Interviewer: The target is a virion structural protein from Candidatus Scalindua sp., or possibly one domain of it: MADKVQYAMSITPIEELTSSEDSSVHDILSPVTGKSLGGNNELDLTGLIDGSLGYNNGTVAYLSVTSGGVPLNADATDRRLIIIKNTGFLYSDATTLGAVTTENFTVTVGAKVIAELGPGDVVVLPNAAGGAVDLECNEFTLTSDSSAIACEFLAVTL

The starting design is an 83-residue minibinder: SAFLRFLEEELPERAEEIKQRVEAVFLNPEESPKETFKAAKTEAYAGLMEAMNAGEIPPEAIVAQRDAIKEYLEELQEKYLNQ

In silico complex, binder last:
């Protein structure tokens, strides 16, 4: 069995519908359907978990995201996929989550903020072979407002 | 370069090691100039992150050096491509 990375995203917009017949008692939550905003893929990474970053001896290694800003990793090689998650917990150490937090952190690539992640939010950035965009860990800066937030990430090798 | 000045002023005990690690990449280049540049950038950031992990500089000092590192590496790339 070759090493693999499977990832999937499911996005369901939900409208709170208010109609005169229904709104007298309660609001109705209606999922927007009929389109697919989600996606999935599977990457065959034969022998490549050790070449991927964000793991330590086959387990997740947490990154401390502080208010001064921290690079995701020193590595400048192109990545096939970068996944960044705000765990929703304060950082304790590389294998241990601290207390629950409600604090966000921003994700900046170069000089441009591309996302702000609240607890449990995930950014998934694929880099399909032959793409024009370099996807390099060292170009990512993660910055919290005040606390050290535990970040989970995976940077998959090409 | 601004990066070398930063190293000499803030990381004097590491400056020569980091400089030599980065230059060694250009002396033994990868298959392409782009890959060589990226390997050199990895060595520069690795040196800075080792210093940060040792408590010698804060993380924001590394972020502040991004442009200076790029300029230094561009100078080295030109130097070694013209030889």
């Amino acid at each position: 069995m070759a090493d693999k990375v499977q990832y999937a995203m499911s996005i369901t917009p939900i409208e709170e519908l208010t109609s005169s017949e229904d709104s007298s008692v309660h609001d109705i939550l209606s999922p927007v359907t009929g389109k697919s905003l989600g996606g999935n893929n599977e990457l065959d990474l034969t022998g490549l978990i050790d070449g991927s970053l964000g793991y330590n001896n086959g387990t997740v290694a947490y990154l401390s995201v502080t208010s001064g800003g921290v690079p995701l990793n020193a590595d400048a090689t192109d990545r096939r996929l970068i996944i960044i998650k705000n765990t929703g917990f304060l950082y304790s150490d590389a294998t241990t989550l601290g207390a629950v937090t409600t604090e966000n952190f921003t994700v900046t690539v170069g000089a441009k903020v591309i996302a702000e992640l609240g607890p449990g939010d995930v950014v998934v950035l694929p880099n399909a072979a032959g793409g024009a965009v370099d996807l390099e860990c060292n170009e990512f800066t993660l910055t919290s407002d005040s606390s050290a937030i535990a970040c989970e990430f995976l940077a998959v090798t090409l | 370069s601004a990066f070398l000045r930063f190293l000499e002023e803030e990381l004097p005990e590491r400056a020569e090691e980091i400089k030599q690690r980065v230059e060694a990449v250009f002396l033994n280049p990868e298959e392409s100039p782009k890959e060589t540049f990226k390997a050199a950038k990895t060595e520069a950031y690795a040196g800075l992150m080792e210093a940060m992990n040792a408590g010698e500089i804060p993380p924001e000092a590394i972020v502040a050096q991004r442009d200076a590192i790029k300029e230094y590496l561009e100078e080295l790339q030109e130097k070694y491509l013209n030889q």

Where does it sit?

Designer: Its third and fourth helices lie against a site made mostly of loops. The target offers an acidic patch of Asp78, Asp134, Glu136 and Glu139, and a largely nonpolar stretch from Gly68 to Pro71. All structures and binding changes here are computed, reflecting a model's assessment of each interface rather than measurements.

Interviewer: Is a binder with phenylalanine in place of Met49 worth pursuing?

Designer: Yes, it is predicted to bind better. On helix 3, methionine rests against the target's Asn73 and Ala74. The ring keeps both contacts and also reaches Pro71, probably covering that loop more fully. This design becomes the current lead.

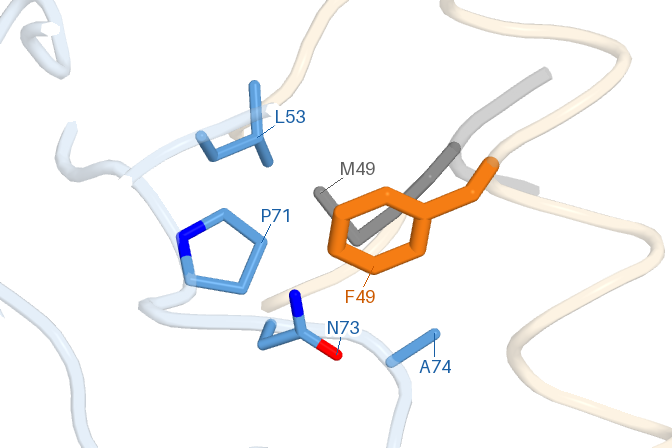
Phenylalanine in place of Met49 near target Pro71, Asn73 and Ala74, with the old side chain gray, the new one orange and target residues blue. Here and below, any dashes link polar atoms that lie close in one sampled model; a bond that most other predictions lack is treated as absent in the text.

Interviewer: True or false: phenylalanine in place of Lys41 would outperform the current lead.

Designer: False, predicted binding is far worse. This helix 3 lysine forms salt bridges with target Glu136 and Glu139, which an uncharged ring cannot do. The model finds no reliable placement for the variant, so the lost charge pairing is an inferred cause.

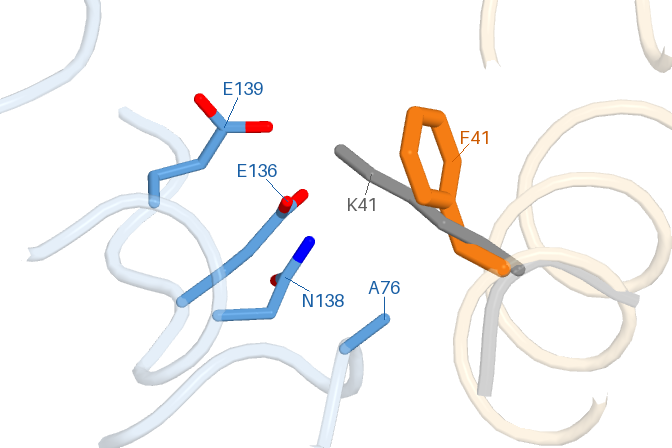
Phenylalanine in place of Lys41, overlaid on the earlier pose beside target Glu136 and Glu139.

Interviewer: Does tryptophan in place of Arg66 retain, exceed or fall short of the current lead's binding?

Designer: It falls far short in the prediction. From helix 4, arginine pairs with target Glu139 and hydrogen-bonds to Thr141 and the backbone of Asn138. Tryptophan yields no trustworthy complex, presumably because a rigid, neutral ring cannot reproduce that network.

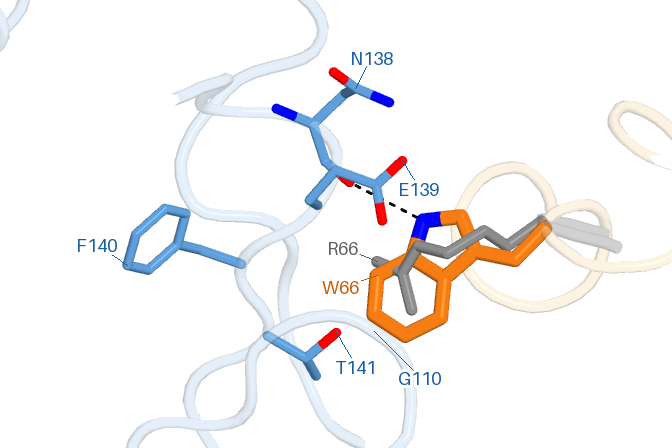
Tryptophan in place of Arg66, with target Asn138, Glu139 and Thr141.

Interviewer: Is threonine in place of Arg66 worth pursuing?

Designer: No, it is expected to bind far worse, and its position on the target is uncertain. Threonine can hydrogen-bond, but it is short and neutral. Together, these replacements suggest that arginine's combination of reach and charge matters.

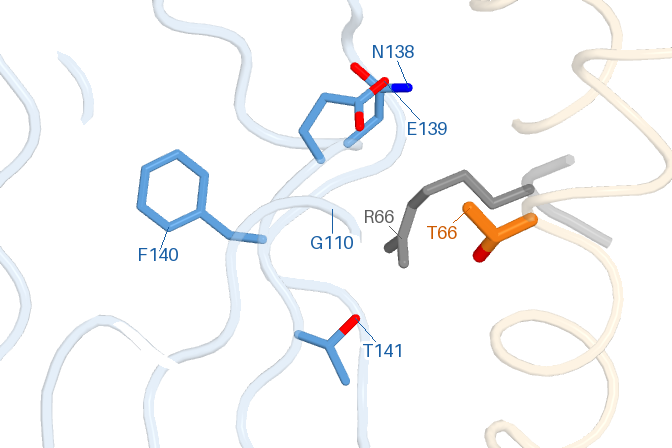
Threonine in place of Arg66, with target Asn138, Glu139 and Thr141.

Interviewer: True or false: leucine in place of Glu60 would beat the current lead.

Designer: False, it is predicted to underperform badly. Glu60, on helix 4, simply lies against target Gly68, and the variant cannot be placed with confidence. That modest contact doesn't explain so large a loss.

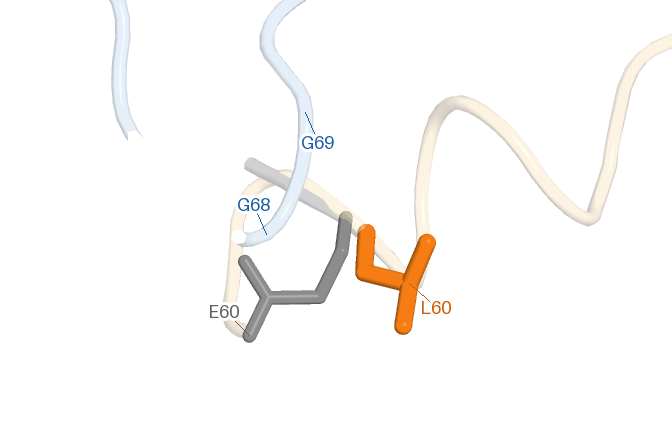
Leucine in place of Glu60, beside target Gly68 and Gly69.

Interviewer: Take leucine in place of Glu30 together with serine in place of Tyr45. Does that match, exceed or fall short of the current lead?

Designer: It far exceeds it in predicted binding. On helix 3, tyrosine leans on target Ala74 and Asn138. Serine still touches Ala74 and now hydrogen-bonds to Asn138. Binder Lys38 and Arg66 gain hydrogen bonds to the target backbone at Ala76 and Phe140, respectively, although Arg66 loses its salt bridge to Glu139.

A smaller side chain may let the helices settle closer. Binder position 30 sits in a loop with no lasting target contact before or after, but the edits arrive together, so neither earns sole credit. Both join Phe49 in the current lead.

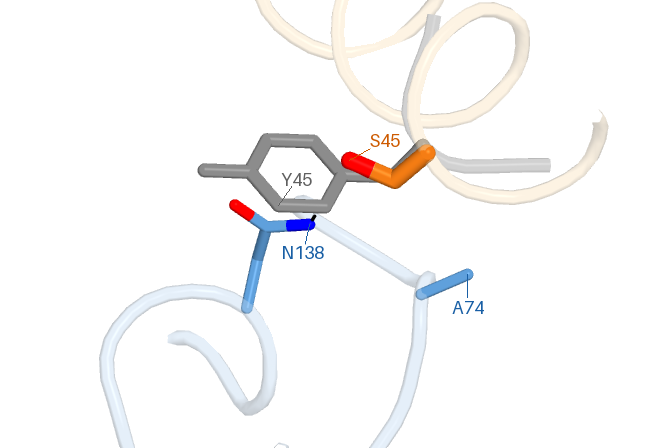
Serine in place of Tyr45, with target Ala74 and Asn138.

Interviewer: Is it worth pursuing methionine in place of Phe49, with aspartate in place of Pro59?

Designer: No, modelled binding is far worse. Methionine keeps only target Ala74, giving up Pro71 and Asn73, and binder Val63 also loses its contact with Pro71. On helix 4, aspartate touches target Val70 as proline does and adds a hydrogen bond to Thr66. Thinner coverage of Pro71 fits the earlier preference for phenylalanine, though a charge beside nonpolar Val70 may also cost something.

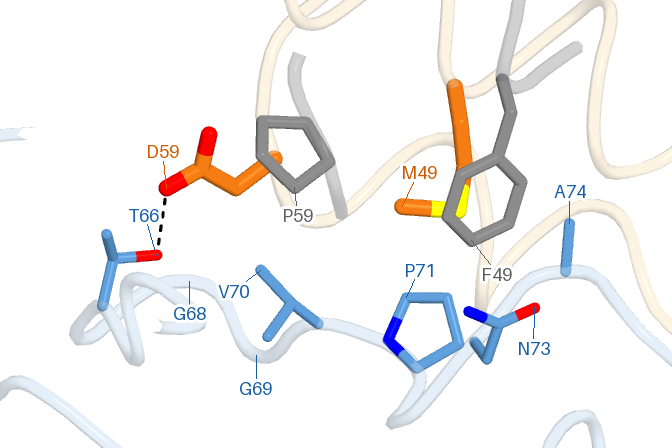
Methionine in place of Phe49 and aspartate in place of Pro59, with target Thr66, Val70, Pro71 and Ala74.

Interviewer: True or false: isoleucine in place of both Ser45 and Val63 would outperform the current lead.

Designer: False, the prediction is far poorer. Ile45 touches target Ala74 and Asn138 but cannot make serine's hydrogen bond. Binder Lys38 loses its bond to the Ala76 backbone, while Lys41 gains one to target Asn138. On helix 4, Ile63 adds target Gly69 and Val70 to valine's contacts with Pro71 and Thr141. More contact need not mean a better fit, and the extra bulk at either position could be responsible.

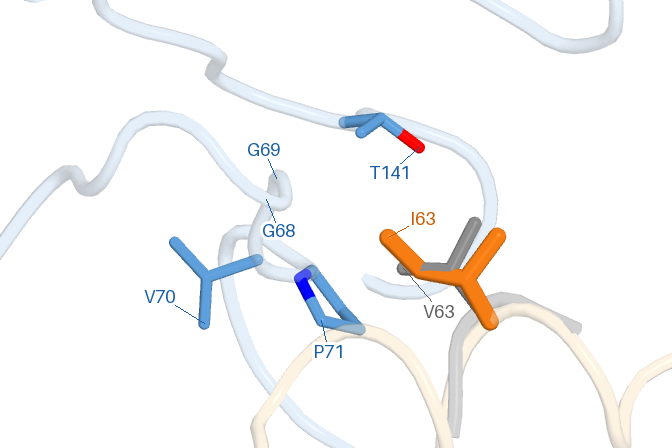
Isoleucine in place of Val63, with target Gly69, Val70, Pro71 and Thr141.

Interviewer: Does phenylalanine in place of Pro59 retain, exceed or fall short of the current lead's binding?

Designer: It falls far short, as computed. Proline fits compactly against target Val70, whereas the variant has no dependable docked arrangement. The large ring may crowd that loop, or proline's rigidity may help shape helix 4.

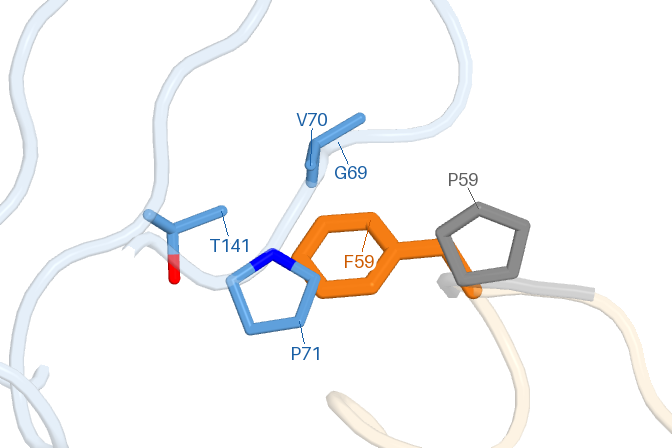
Phenylalanine in place of Pro59, overlaid on the earlier pose near target Val70 and Pro71.

Interviewer: Is histidine in place of Lys34, with tryptophan in place of Pro59, worth pursuing?

Designer: No, expected binding is far weaker, with no convincing complex. Lys34, on helix 3, forms salt bridges with target Asp78 and Asp134 and a hydrogen bond to the Gly131 backbone. Histidine is shorter and mostly neutral, while tryptophan again puts a large ring where proline meets target Val70. Either could do the damage.

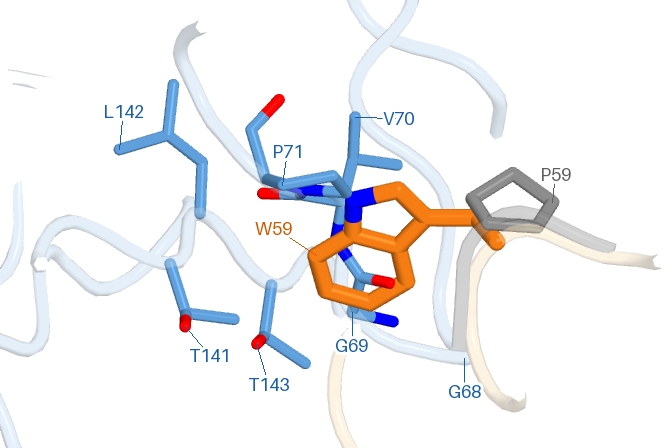
Tryptophan in place of Pro59, overlaid on the earlier pose near target Val70, Pro71 and Thr141.

Interviewer: True or false: valine in place of Lys41, with serine in place of Thr42, would beat the current lead.

Designer: False, it is predicted to bind worse. Valine still touches target Ala76 but loses Asn138 and the salt bridges to Glu136 and Glu139. Next along helix 3, serine keeps threonine's hydrogen bond to the Ala76 backbone but no longer rests on target Asp75. Binder Lys38 loses its own bond to that backbone too. Lost charge would fit both replacements of Lys41, though threonine's missing methyl group may contribute here.

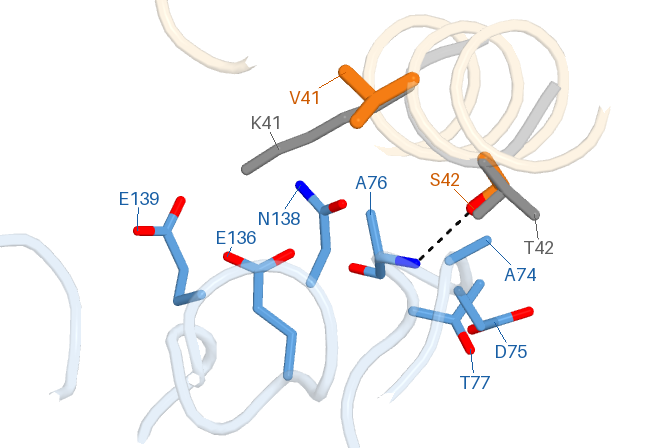
Valine in place of Lys41 and serine in place of Thr42, with target Asp75, Ala76, Glu136 and Glu139.

Interviewer: Does alanine in place of Gly47 retain, exceed or fall short of the current lead's binding?

Designer: It retains about the same predicted binding. Neither residue at this helix 3 position makes persistent contact with the target, so the added methyl group seems to matter little. The current lead keeps glycine.

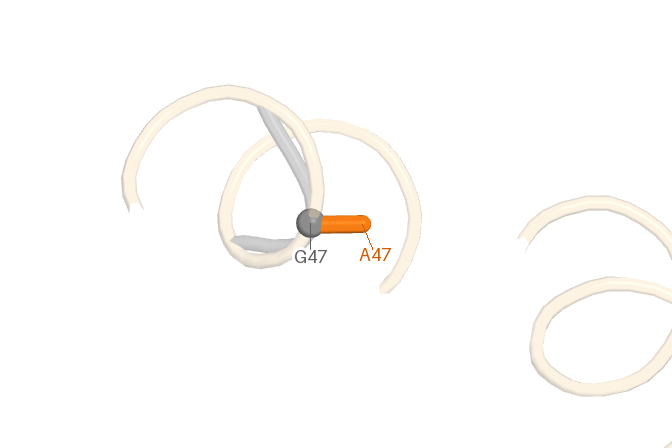
Alanine in place of Gly47, with no target residue close enough to draw.

Interviewer: Is asparagine in place of Lys34, with threonine in place of Glu60, worth pursuing?

Designer: No, computed binding is worse. Threonine preserves the contact with target Gly68, but asparagine loses lysine's hold on Asp78, Asp134 and Gly131. Binder Lys38 also comes away from target Ala76. That points toward a weaker grip on the acidic patch, but the earlier sensitivity of position 60 means threonine cannot be cleared.

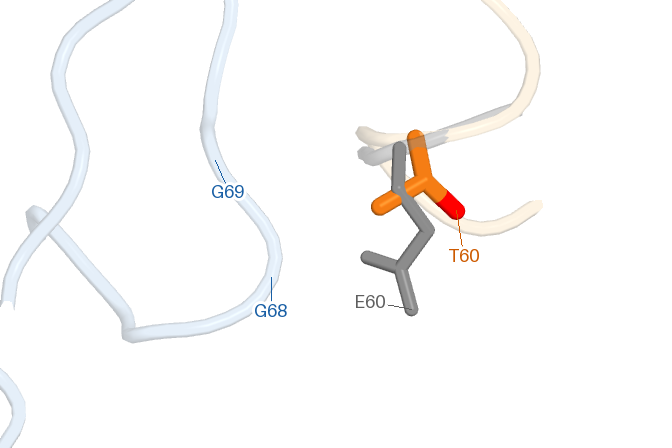
Threonine in place of Glu60, beside target Gly68 and Gly69.

Interviewer: True or false: asparagine in place of Lys34, with phenylalanine in place of Lys38, would outperform the current lead.

Designer: False, it is predicted to trail by a wide margin. Lys38, a helical turn from Lys34, pairs with target Asp78, Asp134 and Glu136. The variant has no reliable pose to inspect, but removing both positive charges probably leaves much of that patch without partners.

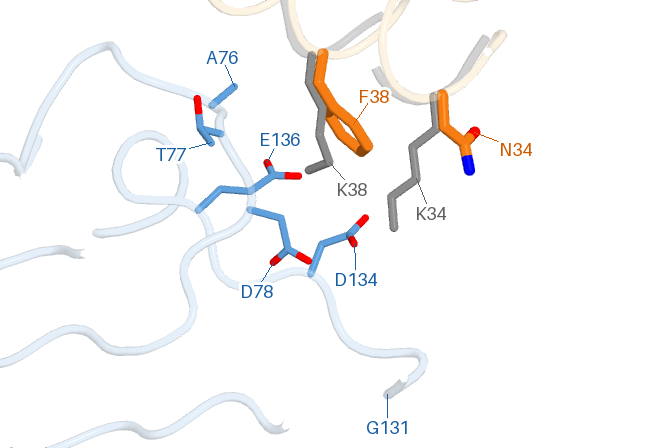
Asparagine in place of Lys34 and phenylalanine in place of Lys38, with target Asp78, Asp134 and Glu136.

Interviewer: With arginine in place of Lys38 and tyrosine in place of Thr42, does binding hold, rise or fall?

Designer: It falls sharply in the model. Arginine keeps the salt bridges to target Asp134 and Glu136, but merely touches Asp78 and loses Ala76. Tyrosine lies against target Ala74 and Asp75 without threonine's hydrogen bond to the Ala76 backbone. Keeping the charge is not enough in this pair, perhaps because the larger side chains fit that loop poorly.

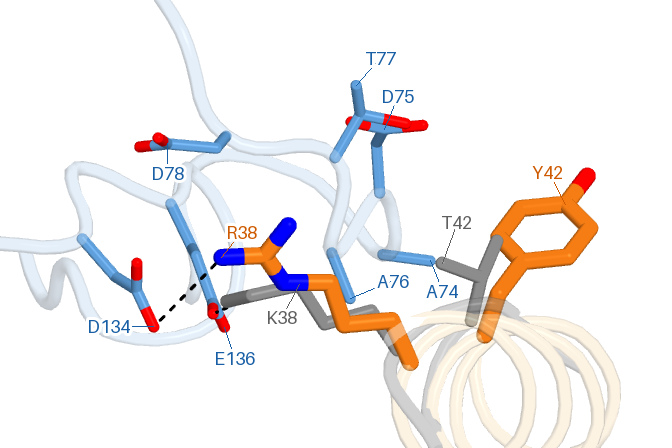
Arginine in place of Lys38 and tyrosine in place of Thr42, with target Asp75, Ala76, Asp78, Asp134 and Glu136.

Interviewer: Is leucine in place of Ala46, with alanine in place of Arg66, worth pursuing?

Designer: No, predicted binding is far worse, and the docking is uncertain. Ala46, on helix 3, only grazes target Ala74, so leucine's effect is unclear. Alanine at 66 cannot supply arginine's hydrogen bonds to target Thr141 and the backbone of Asn138 and Phe140. The loss agrees with the other Arg66 replacements, though leucine may share the blame.

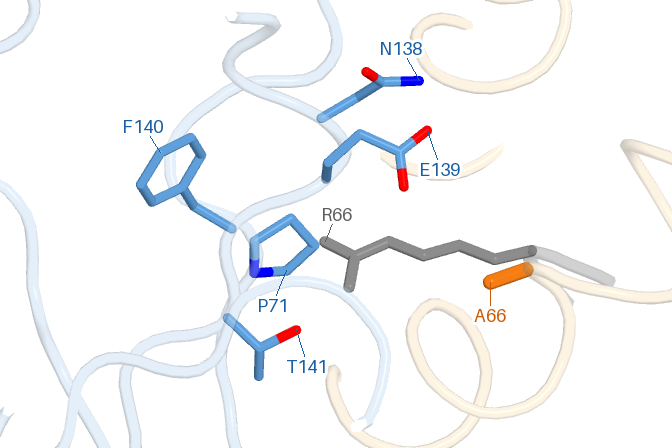
Alanine in place of Arg66, with target Asn138, Glu139, Phe140 and Thr141.

Interviewer: Which design comes out best overall?

Designer: The one with leucine in place of Glu30, serine in place of Tyr45 and phenylalanine in place of Met49. Its interface is confidently modelled, and it is predicted to bind far better than the start: SAFLRFLEEELPERAEEIKQRVEAVFLNPLESPKETFKAAKTEASAGLFEAMNAGEIPPEAIVAQRDAIKEYLEELQEKYLNQ

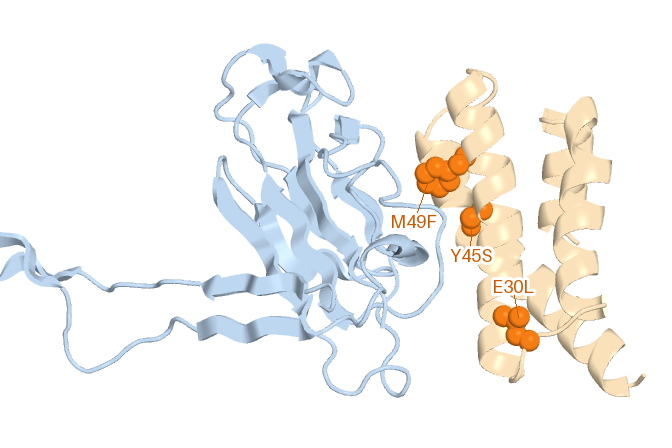
The whole final complex, with the target pale blue, the binder pale orange and side chains that differ from the start as orange spheres.

Interviewer: What does this target want from a binder?

Designer: The predictions favor lysines at binder positions 34, 38 and 41 facing the acidic patch, and arginine at 66 reaching the target from Asn138 to Thr141. They favor small hydroxyl-bearing side chains at 42 and 45, with threonine bonding to the target's Ala76 backbone and serine to its Asn138. Phenylalanine at 49 covers target Pro71, alongside binder Ile62 and Val63, while Pro59 and Glu60 are best kept against target Val70 and Gly68. The evidence for positions 34, 38, 42, 45 and 63 comes only from paired edits, and Ile62 is untested.

The predictions argue against removing those positive charges, adding bulk at 42 or 45, and placing a large ring at 59 or leucine at 60. An aromatic ring is favored where it extends existing packing, as at 49, and disfavored where it displaces salt bridges or hydrogen bonds.